# Mutating a helical minibinder against ribonuclease VapC

Target, ribonuclease VapC from Alphaproteobacteria: MTSVVFDASAVLALVRDEPGADKVAPHVGRAAISAVNLQEVVKELLLSGLDEPTTRELLDELRLDVRAHDVAAAYAAAALHAQTRQYGRGLGDRSCLALAMQLGVPALTADREWKKVRVKNLKLEHIR

Starting binder, 64 residues: SKELDKYMKEFDKLMEEYKKYKGDKKKQKEYEKKIKEVLKNIKKFAKNIAKYLSYLLQNKLATQ

Structure prediction before any mutation:
Amino acid sequence: MTSVVFDASAVLALVRDEPGADKVAPHVGRAAISAVNLQEVVKELLLSGLDEPTTRELLDELRLDVRAHDVAAAYAAAALHAQTRQYGRGLGDRSCLALAMQLGVPALTADREWKKVRVKNLKLEHIR
Amino acid sequence: SKELDKYMKEFDKLMEEYKKYKGDKKKQKEYEKKIKEVLKNIKKFAKNIAKYLSYLLQNKLATQ
Repeated sequence: MTSVVFDASAVLALVRDEPGADKVAPHVGRAAISAVNLQEVVKELLLSGLDEPTTRELLDELRLDVRAHDVAAAYAAAALHAQTRQYGRGLGDRSCLALAMQLGVPALTADREWKKVRVKNLKLEHIR
Repeated sequence: SKELDKYMKEFDKLMEEYKKYKGDKKKQKEYEKKIKEVLKNIKKFAKNIAKYLSYLLQNKLATQ
């Protein structure tokens, strides 16, 4: 059922109709997201002026397969640090990549800095 | 929400049929076309979500 992992930038591009939204939209209903990345999406929508119930209702419409950042996810994301630290990536980015590797599916991102990332068995799809 | 659930179920069913006819190029091409149509509907649904967010933000800011 899940065919891709979204990072926060992909979800935000979709709901704000930013460049790359057309590449994210076909995956709606079949995407997972790390709870760490969901936190970033929720934060941005609250800062935009939505209240929490409205934000929850909007995001629930997307049927995101939200995956907890549990112990296994923490170790998997930490293992990526050495391979990705030179690109200035944060905890949320590594959580997204680790989830994509765990599920064996591509991660979708708007972050062009990931084009330089070389990680075995990781597939990235850039939406812009 | 119920609309997206319908598309997701249809997609899963079509994908199952697509895989079932592995090696039958004519059947696989037929199901690929149907799958593309469902994905187009999902894309339209997602675009409507973005329009709704824009509407909410515009009205929220206008009342502030």

The site was largely helical. The binder's second helix lay along a hydrophobic strip formed by target Leu14, Val15, Ala25, Val28, Leu50, Leu58 and Leu62, bordered by the acidic Asp17, Asp22 and Glu61. Its first helix met target Gly29, Arg30 and Arg63. All structures and binding outcomes here were computed, and none was measured. Mutated residues always belong to the binder.

## 1. Positions 43 and 45

This mutant put glycine in place of Lys43, which rested on target Ala25, and tyrosine in place of Phe45, which lay against target Glu61. The pair was predicted to disfavor binding and was dropped. Tyr45 hydrogen-bonded to Glu61, but Gly43 hardly reached Ala25. Lost packing and glycine's poor helix propensity may have outweighed the new bonding.

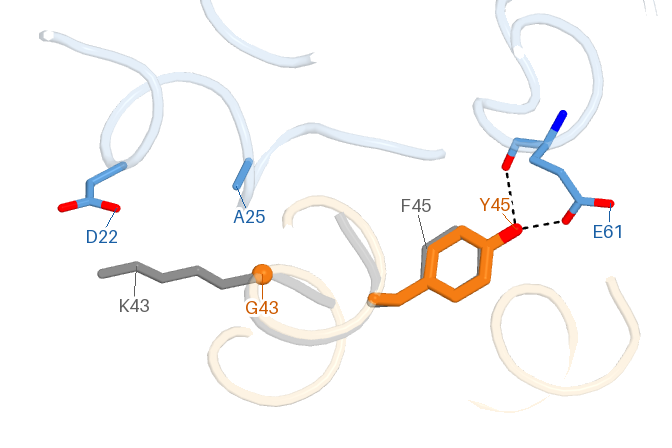
Glycine at 43 and tyrosine at 45, with old side chains gray, new ones orange, and target Asp22, Ala25 and Glu61 blue. Throughout, dashed lines are the polar contacts of just the one model drawn; a bond that most other predictions lack is treated as absent in the text.

## 2. Position 53

Tyrosine went in place of Leu53, which touched target Val15, Leu50 and Leu58. The change was modelled as roughly affinity-neutral and was not kept. Tyr53 retained those partners, added target Arg16 and Leu45, and hydrogen-bonded to Ser48. Desolvating its hydroxyl perhaps offset these gains.

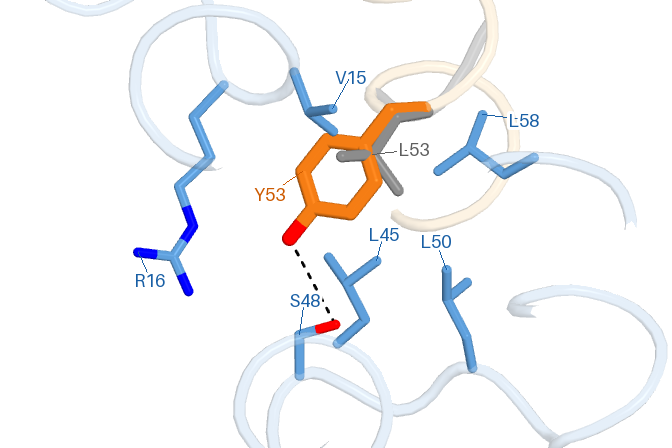
Tyrosine at 53 with target Val15, Arg16, Leu45, Ser48, Leu50 and Leu58.

## 3. Positions 11 and 46

Valine went in place of Phe11, which lay on target Arg30, and isoleucine in place of Ala46, which faced target Leu14 and Ala25. The predicted grip loosened greatly, and no reliable pose emerged. Crowding at 46 or lost aromatic packing at 11 could have been responsible.

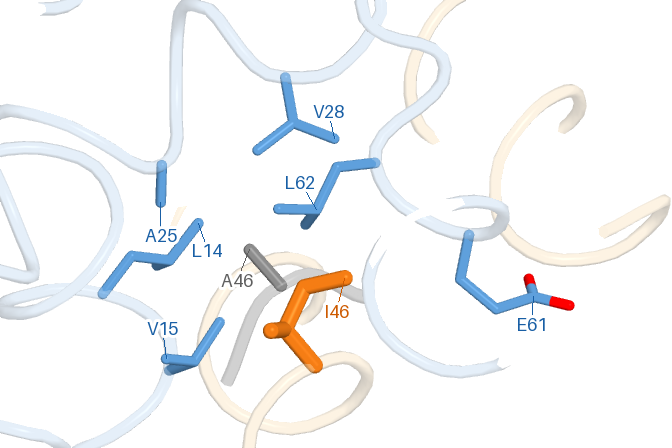
Isoleucine at 46 with target Leu14, Val15, Ala25, Val28, Glu61 and Leu62.

## 4. Positions 1 and 50

Here arginine stood in place of Ser1, which hydrogen-bonded to target Glu61 and Arg63, and phenylalanine in place of Ala50, which touched target Val15. Affinity was estimated to be far below that of the running best. The binder could not be placed with confidence; possibly a ring at 50 needed more room than was available.

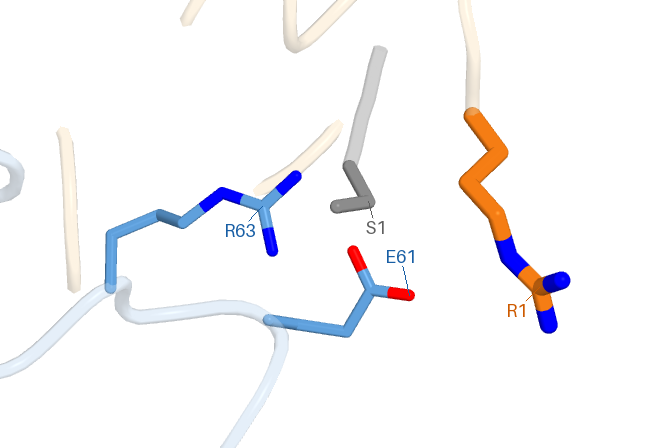
Arginine at 1, overlaid on the earlier pose, with target Glu61 and Arg63.

## 5. Positions 39 and 42

Alanine went in place of Leu39, which grazed target Pro26 and Arg30, and methionine in place of Ile42, which sat on target Val28. Together they were predicted to disfavor binding strongly. The pose was uncertain, so weakened packing around Val28 or within the binder remained only a guess.

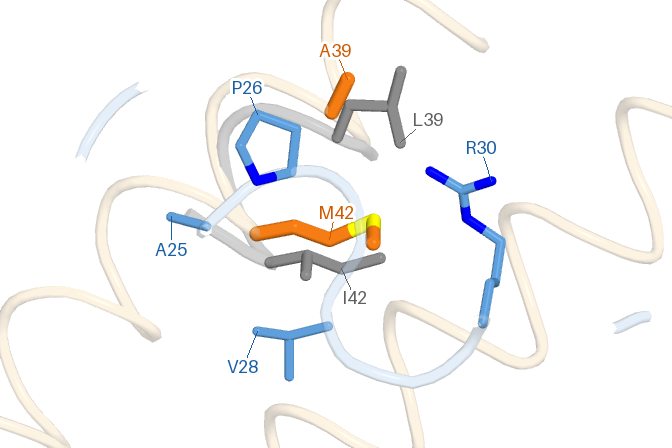
Alanine at 39 and methionine at 42, overlaid on the earlier pose, with target Ala25, Pro26, Val28 and Arg30.

## 6. Positions 45 and 55

This mutant had asparagine in place of Phe45, the partner of target Glu61, and aspartate in place of Tyr55, which made no lasting target contact. It was computed to be sharply affinity-reducing, with no dependable pose. Both new residues are poor helix formers and may have destabilized the second helix.

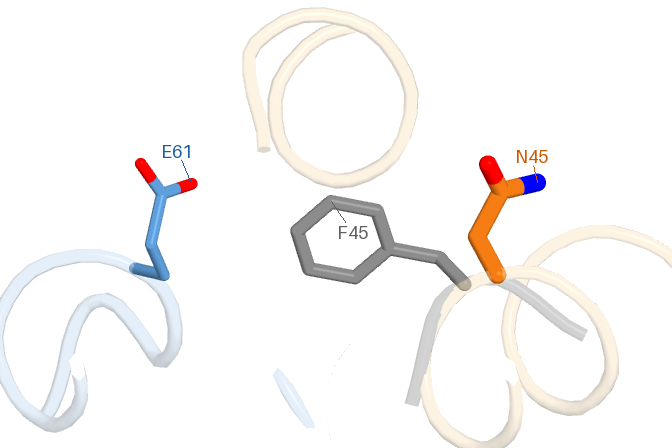
Asparagine at 45, overlaid on the earlier pose, with target Glu61.

## 7. Positions 8 and 11

Leucine went in place of Met8, which touched target Gly29 and Arg63, and tyrosine in place of Phe11, beside target Arg30. The predicted grip tightened, and this mutant replaced the starting design as the running best. Leu8 settled against Gly29 and Arg30, while Tyr11 kept the ring contact and added a hydrogen bond to Arg30. Engaging both the arginine's aliphatic stem and its polar atoms plausibly helped, though neither mutation was tested alone.

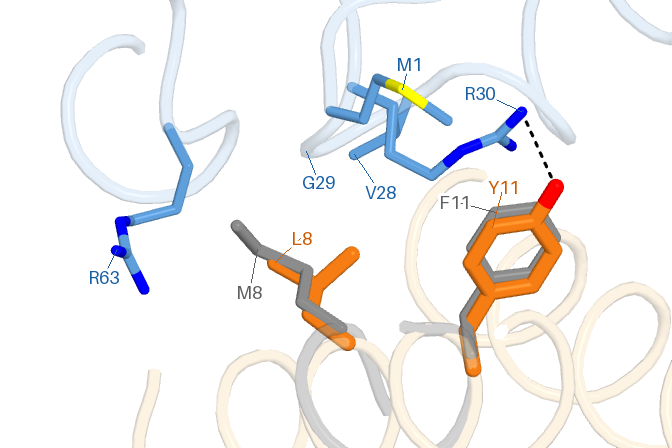
Leucine at 8 and tyrosine at 11 with target Gly29, Arg30 and Arg63.

## 8. Positions 56 and 57

Histidine went in place of Leu56 and glutamine in place of Leu57. Both leucines had covered target Leu50, and Leu57 also met target Ser48. Estimated affinity fell far below the running best's. No trustworthy pose resulted, but polar side chains probably suited this greasy patch poorly.

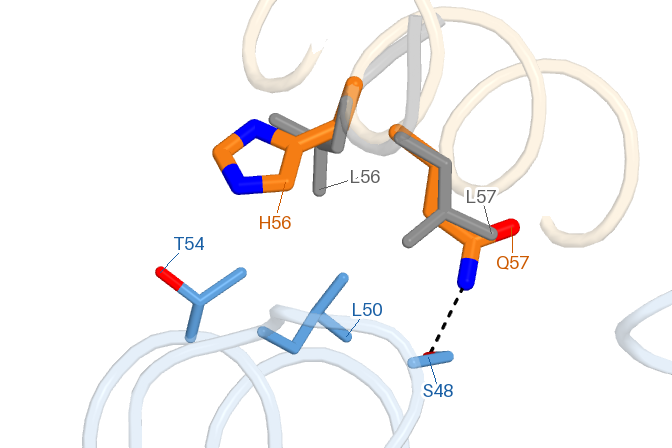
Histidine at 56 and glutamine at 57 with target Ser48, Leu50 and Thr54.

## 9. Position 47

Leucine went in place of Lys47, which formed salt bridges with target Asp17 and Asp22. This mutation was predicted to disfavor binding. Leu47 leaned on target Ala21 and Ala25, apparently too little compensation for losing the charge pairing.

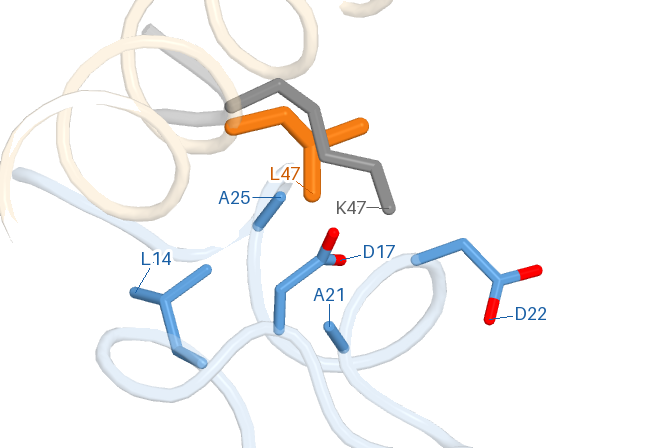
Leucine at 47 with target Asp17, Ala21, Asp22 and Ala25.

## 10. Positions 39 and 57

Tyrosine stood in place of Leu39, which skimmed target Pro26 and Arg30, and glutamine in place of Leu57, which contacted target Ser48 and Leu50. The combination was modelled as affinity-reducing. Tyr39 pressed against Pro26, and Gln57 hydrogen-bonded to Ser48 while still touching Leu50. An amide beside that leucine may have been costly, although the bulkier residue at 39 could also have contributed.

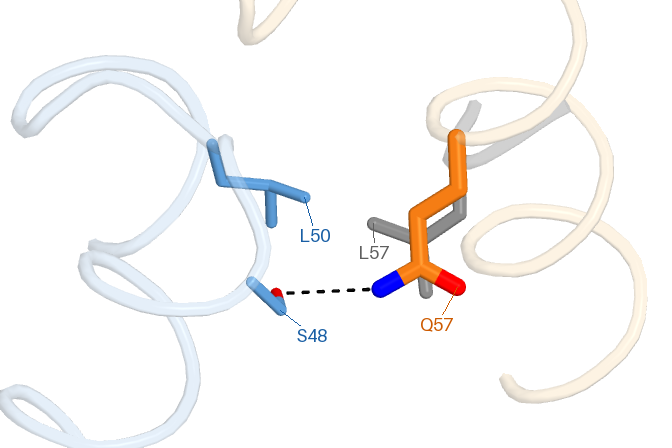
Glutamine at 57 with target Ser48 and Leu50.

## 11. Positions 11 and 45

Phenylalanine returned in place of Tyr11, which hydrogen-bonded to target Arg30, with asparagine in place of Phe45, which lay on target Glu61. The computed grip loosened markedly. The binder shifted: Phe11 now met target Met1, Asn45 found no steady partner, and binder Leu4 left target Val28 and Arg63. The original pair may have helped hold the binder in register.

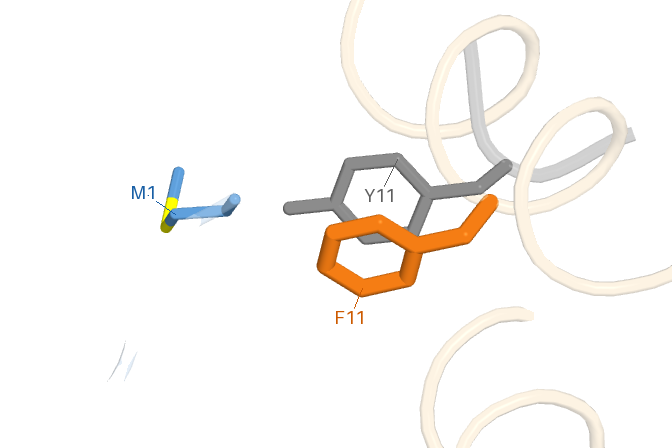
Phenylalanine at 11 with target Met1, the old binder overlaid on the new pose.

## 12. Positions 53 and 57

Tyrosine went in place of Leu53, then touching target Val15, Leu45, Leu50 and Leu58, and isoleucine in place of Leu57, on target Ser48 and Leu50. Affinity was estimated to exceed the running best's, and both mutations were carried forward. Ile57 kept the same partners, whereas Tyr53 lay against target Thr54, Glu57 and Leu58. Binder Ser54 and Ala62 gained hydrogen bonds to the backbones of target Val15 and Asp51, respectively. Since tyrosine alone had looked neutral on the starting design, the gain may have reflected a reseating of the helix involving Ile57 or the earlier mutations.

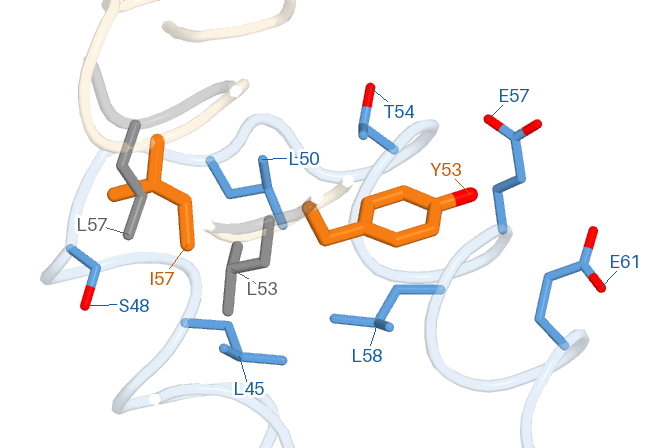
Tyrosine at 53 and isoleucine at 57 with target Ser48, Leu50, Thr54, Glu57 and Leu58.

## 13. Position 8

Tyrosine went in place of Leu8, which rested on target Gly29 and Arg30. The mutation was predicted to disfavor binding. Tyr8 kept those contacts and hydrogen-bonded to the backbone of target Val28, but binder Tyr11 lost Arg30 and binder Ile42 lost Val28. The larger ring seemingly displaced its neighbors.

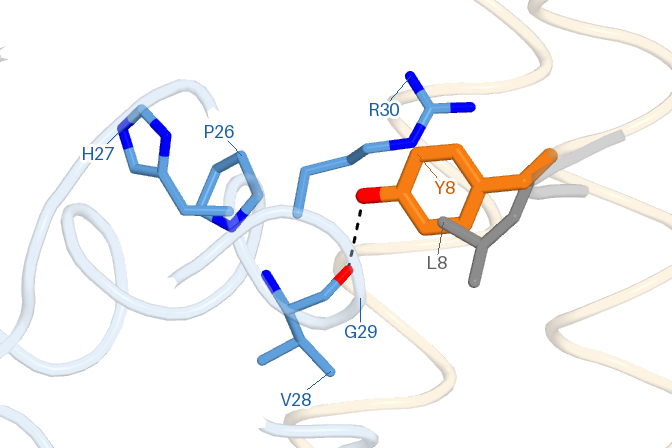
Tyrosine at 8 with target Val28, Gly29 and Arg30.

## 14. Position 55

Leucine went in place of Tyr55, which had no persistent target partner. The change was computed to be affinity-enhancing and joined the running best. Leu55 also stayed clear of the target, so direct contact did not explain the gain. Nearby, binder Ser54 now bonded backbone to backbone with target Val15 and touched target Arg16, while binder Leu56 regained target Leu50. Leucine's strong helix propensity may have steadied this stretch.

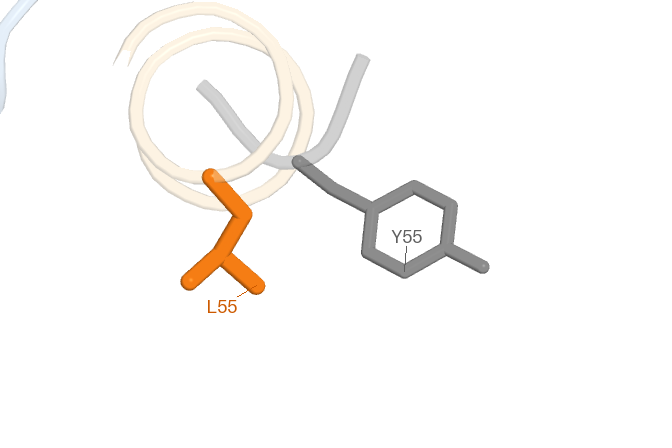
Leucine at 55, with no target residue near enough to draw.

## 15. Positions 45 and 56

This mutant put tyrosine in place of Phe45, by now only brushing target Glu61, and phenylalanine in place of Leu56, on target Leu50. The predicted grip loosened greatly. Tyr45 hydrogen-bonded to Glu61, but Phe56 left Leu50 and merely grazed target Thr54, and binder Ser54 lost its hold on target Val15 and Arg16. The ring at 56 may have fitted poorly, though tyrosine at 45 had also featured in an earlier setback.

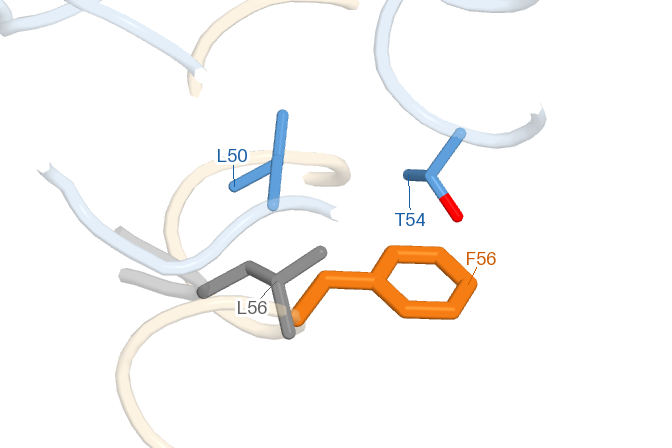
Phenylalanine at 56 with target Leu50 and Thr54.

## 16. Positions 51 and 53

Alanine went in place of Lys51, which lacked a steady target contact, and leucine in place of Tyr53, which sat on target Leu58. Estimated affinity was far lower than the running best's. Leu53 reached target Val15, Leu45, Leu50 and Leu58, yet binder Ser54 lost its backbone bond to Val15. The helix's new seating may have depended on tyrosine, or Lys51's charge may have helped from a distance.

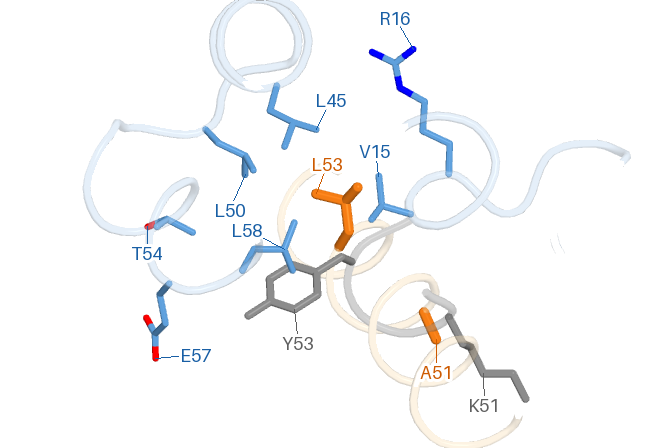
Alanine at 51 and leucine at 53 with target Val15, Leu45, Leu50 and Leu58.

## 17. Position 46

Isoleucine went in place of Ala46, which nestled against target Ala25 and Val28. It was predicted to disfavor binding strongly. Ile46 added target Leu14, but binder Leu8 lost its packing and Tyr11 its hydrogen bond with target Arg30. The branched side chain probably wedged the surfaces apart, consistent with mutant 3.

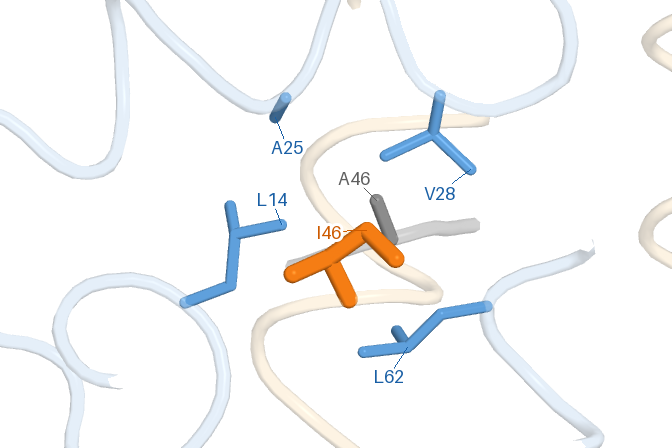
Isoleucine at 46 with target Leu14, Ala25, Val28 and Leu62.

## The resulting design and its lessons

The best design overall was mutant 14: SKELDKYLKEYDKLMEEYKKYKGDKKKQKEYEKKIKEVLKNIKKFAKNIAKYYSLLIQNKLATQ

It carried Leu8, Tyr11, Tyr53, Leu55 and Ile57, and was predicted to bind far better than the starting design, through a confidently modelled interface.

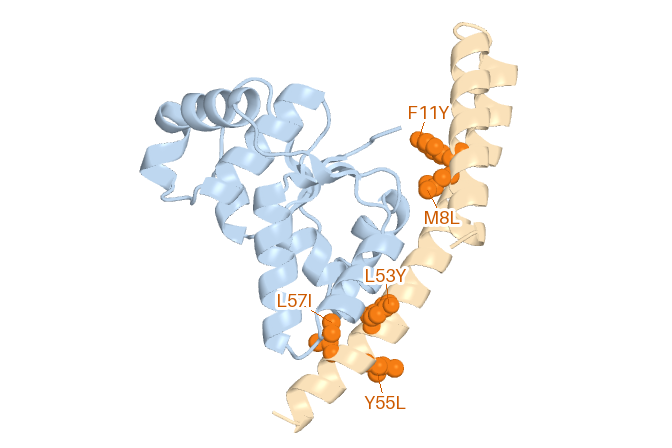
The final complex, with the target pale blue, the binder pale orange, and side chains differing from the start as orange spheres.

On the binder's first helix, the predictions favored Leu8 and Tyr11 together around target Arg30, with binder Asp5 still paired to target Arg63. On the second, they favored a small side chain at 46, and possibly 50, and a positive one at 47 for target Asp17 and Asp22. Further along, they preferred Tyr53 on target Leu58 in combination with Ile57, aliphatic residues at 56 and 57 over target Leu50, and leucine just outside the interface at 55. Binder Ile42 and Phe45 were retained, though their replacements were tested only in pairs.

The predictions argued against extra bulk at 8 or 46, against removing the charge at 47 and, less directly, against polar residues over target Leu50 or poor helix formers in the second helix. A new hydrogen bond was no assurance of better predicted binding, especially when neighboring contacts were lost.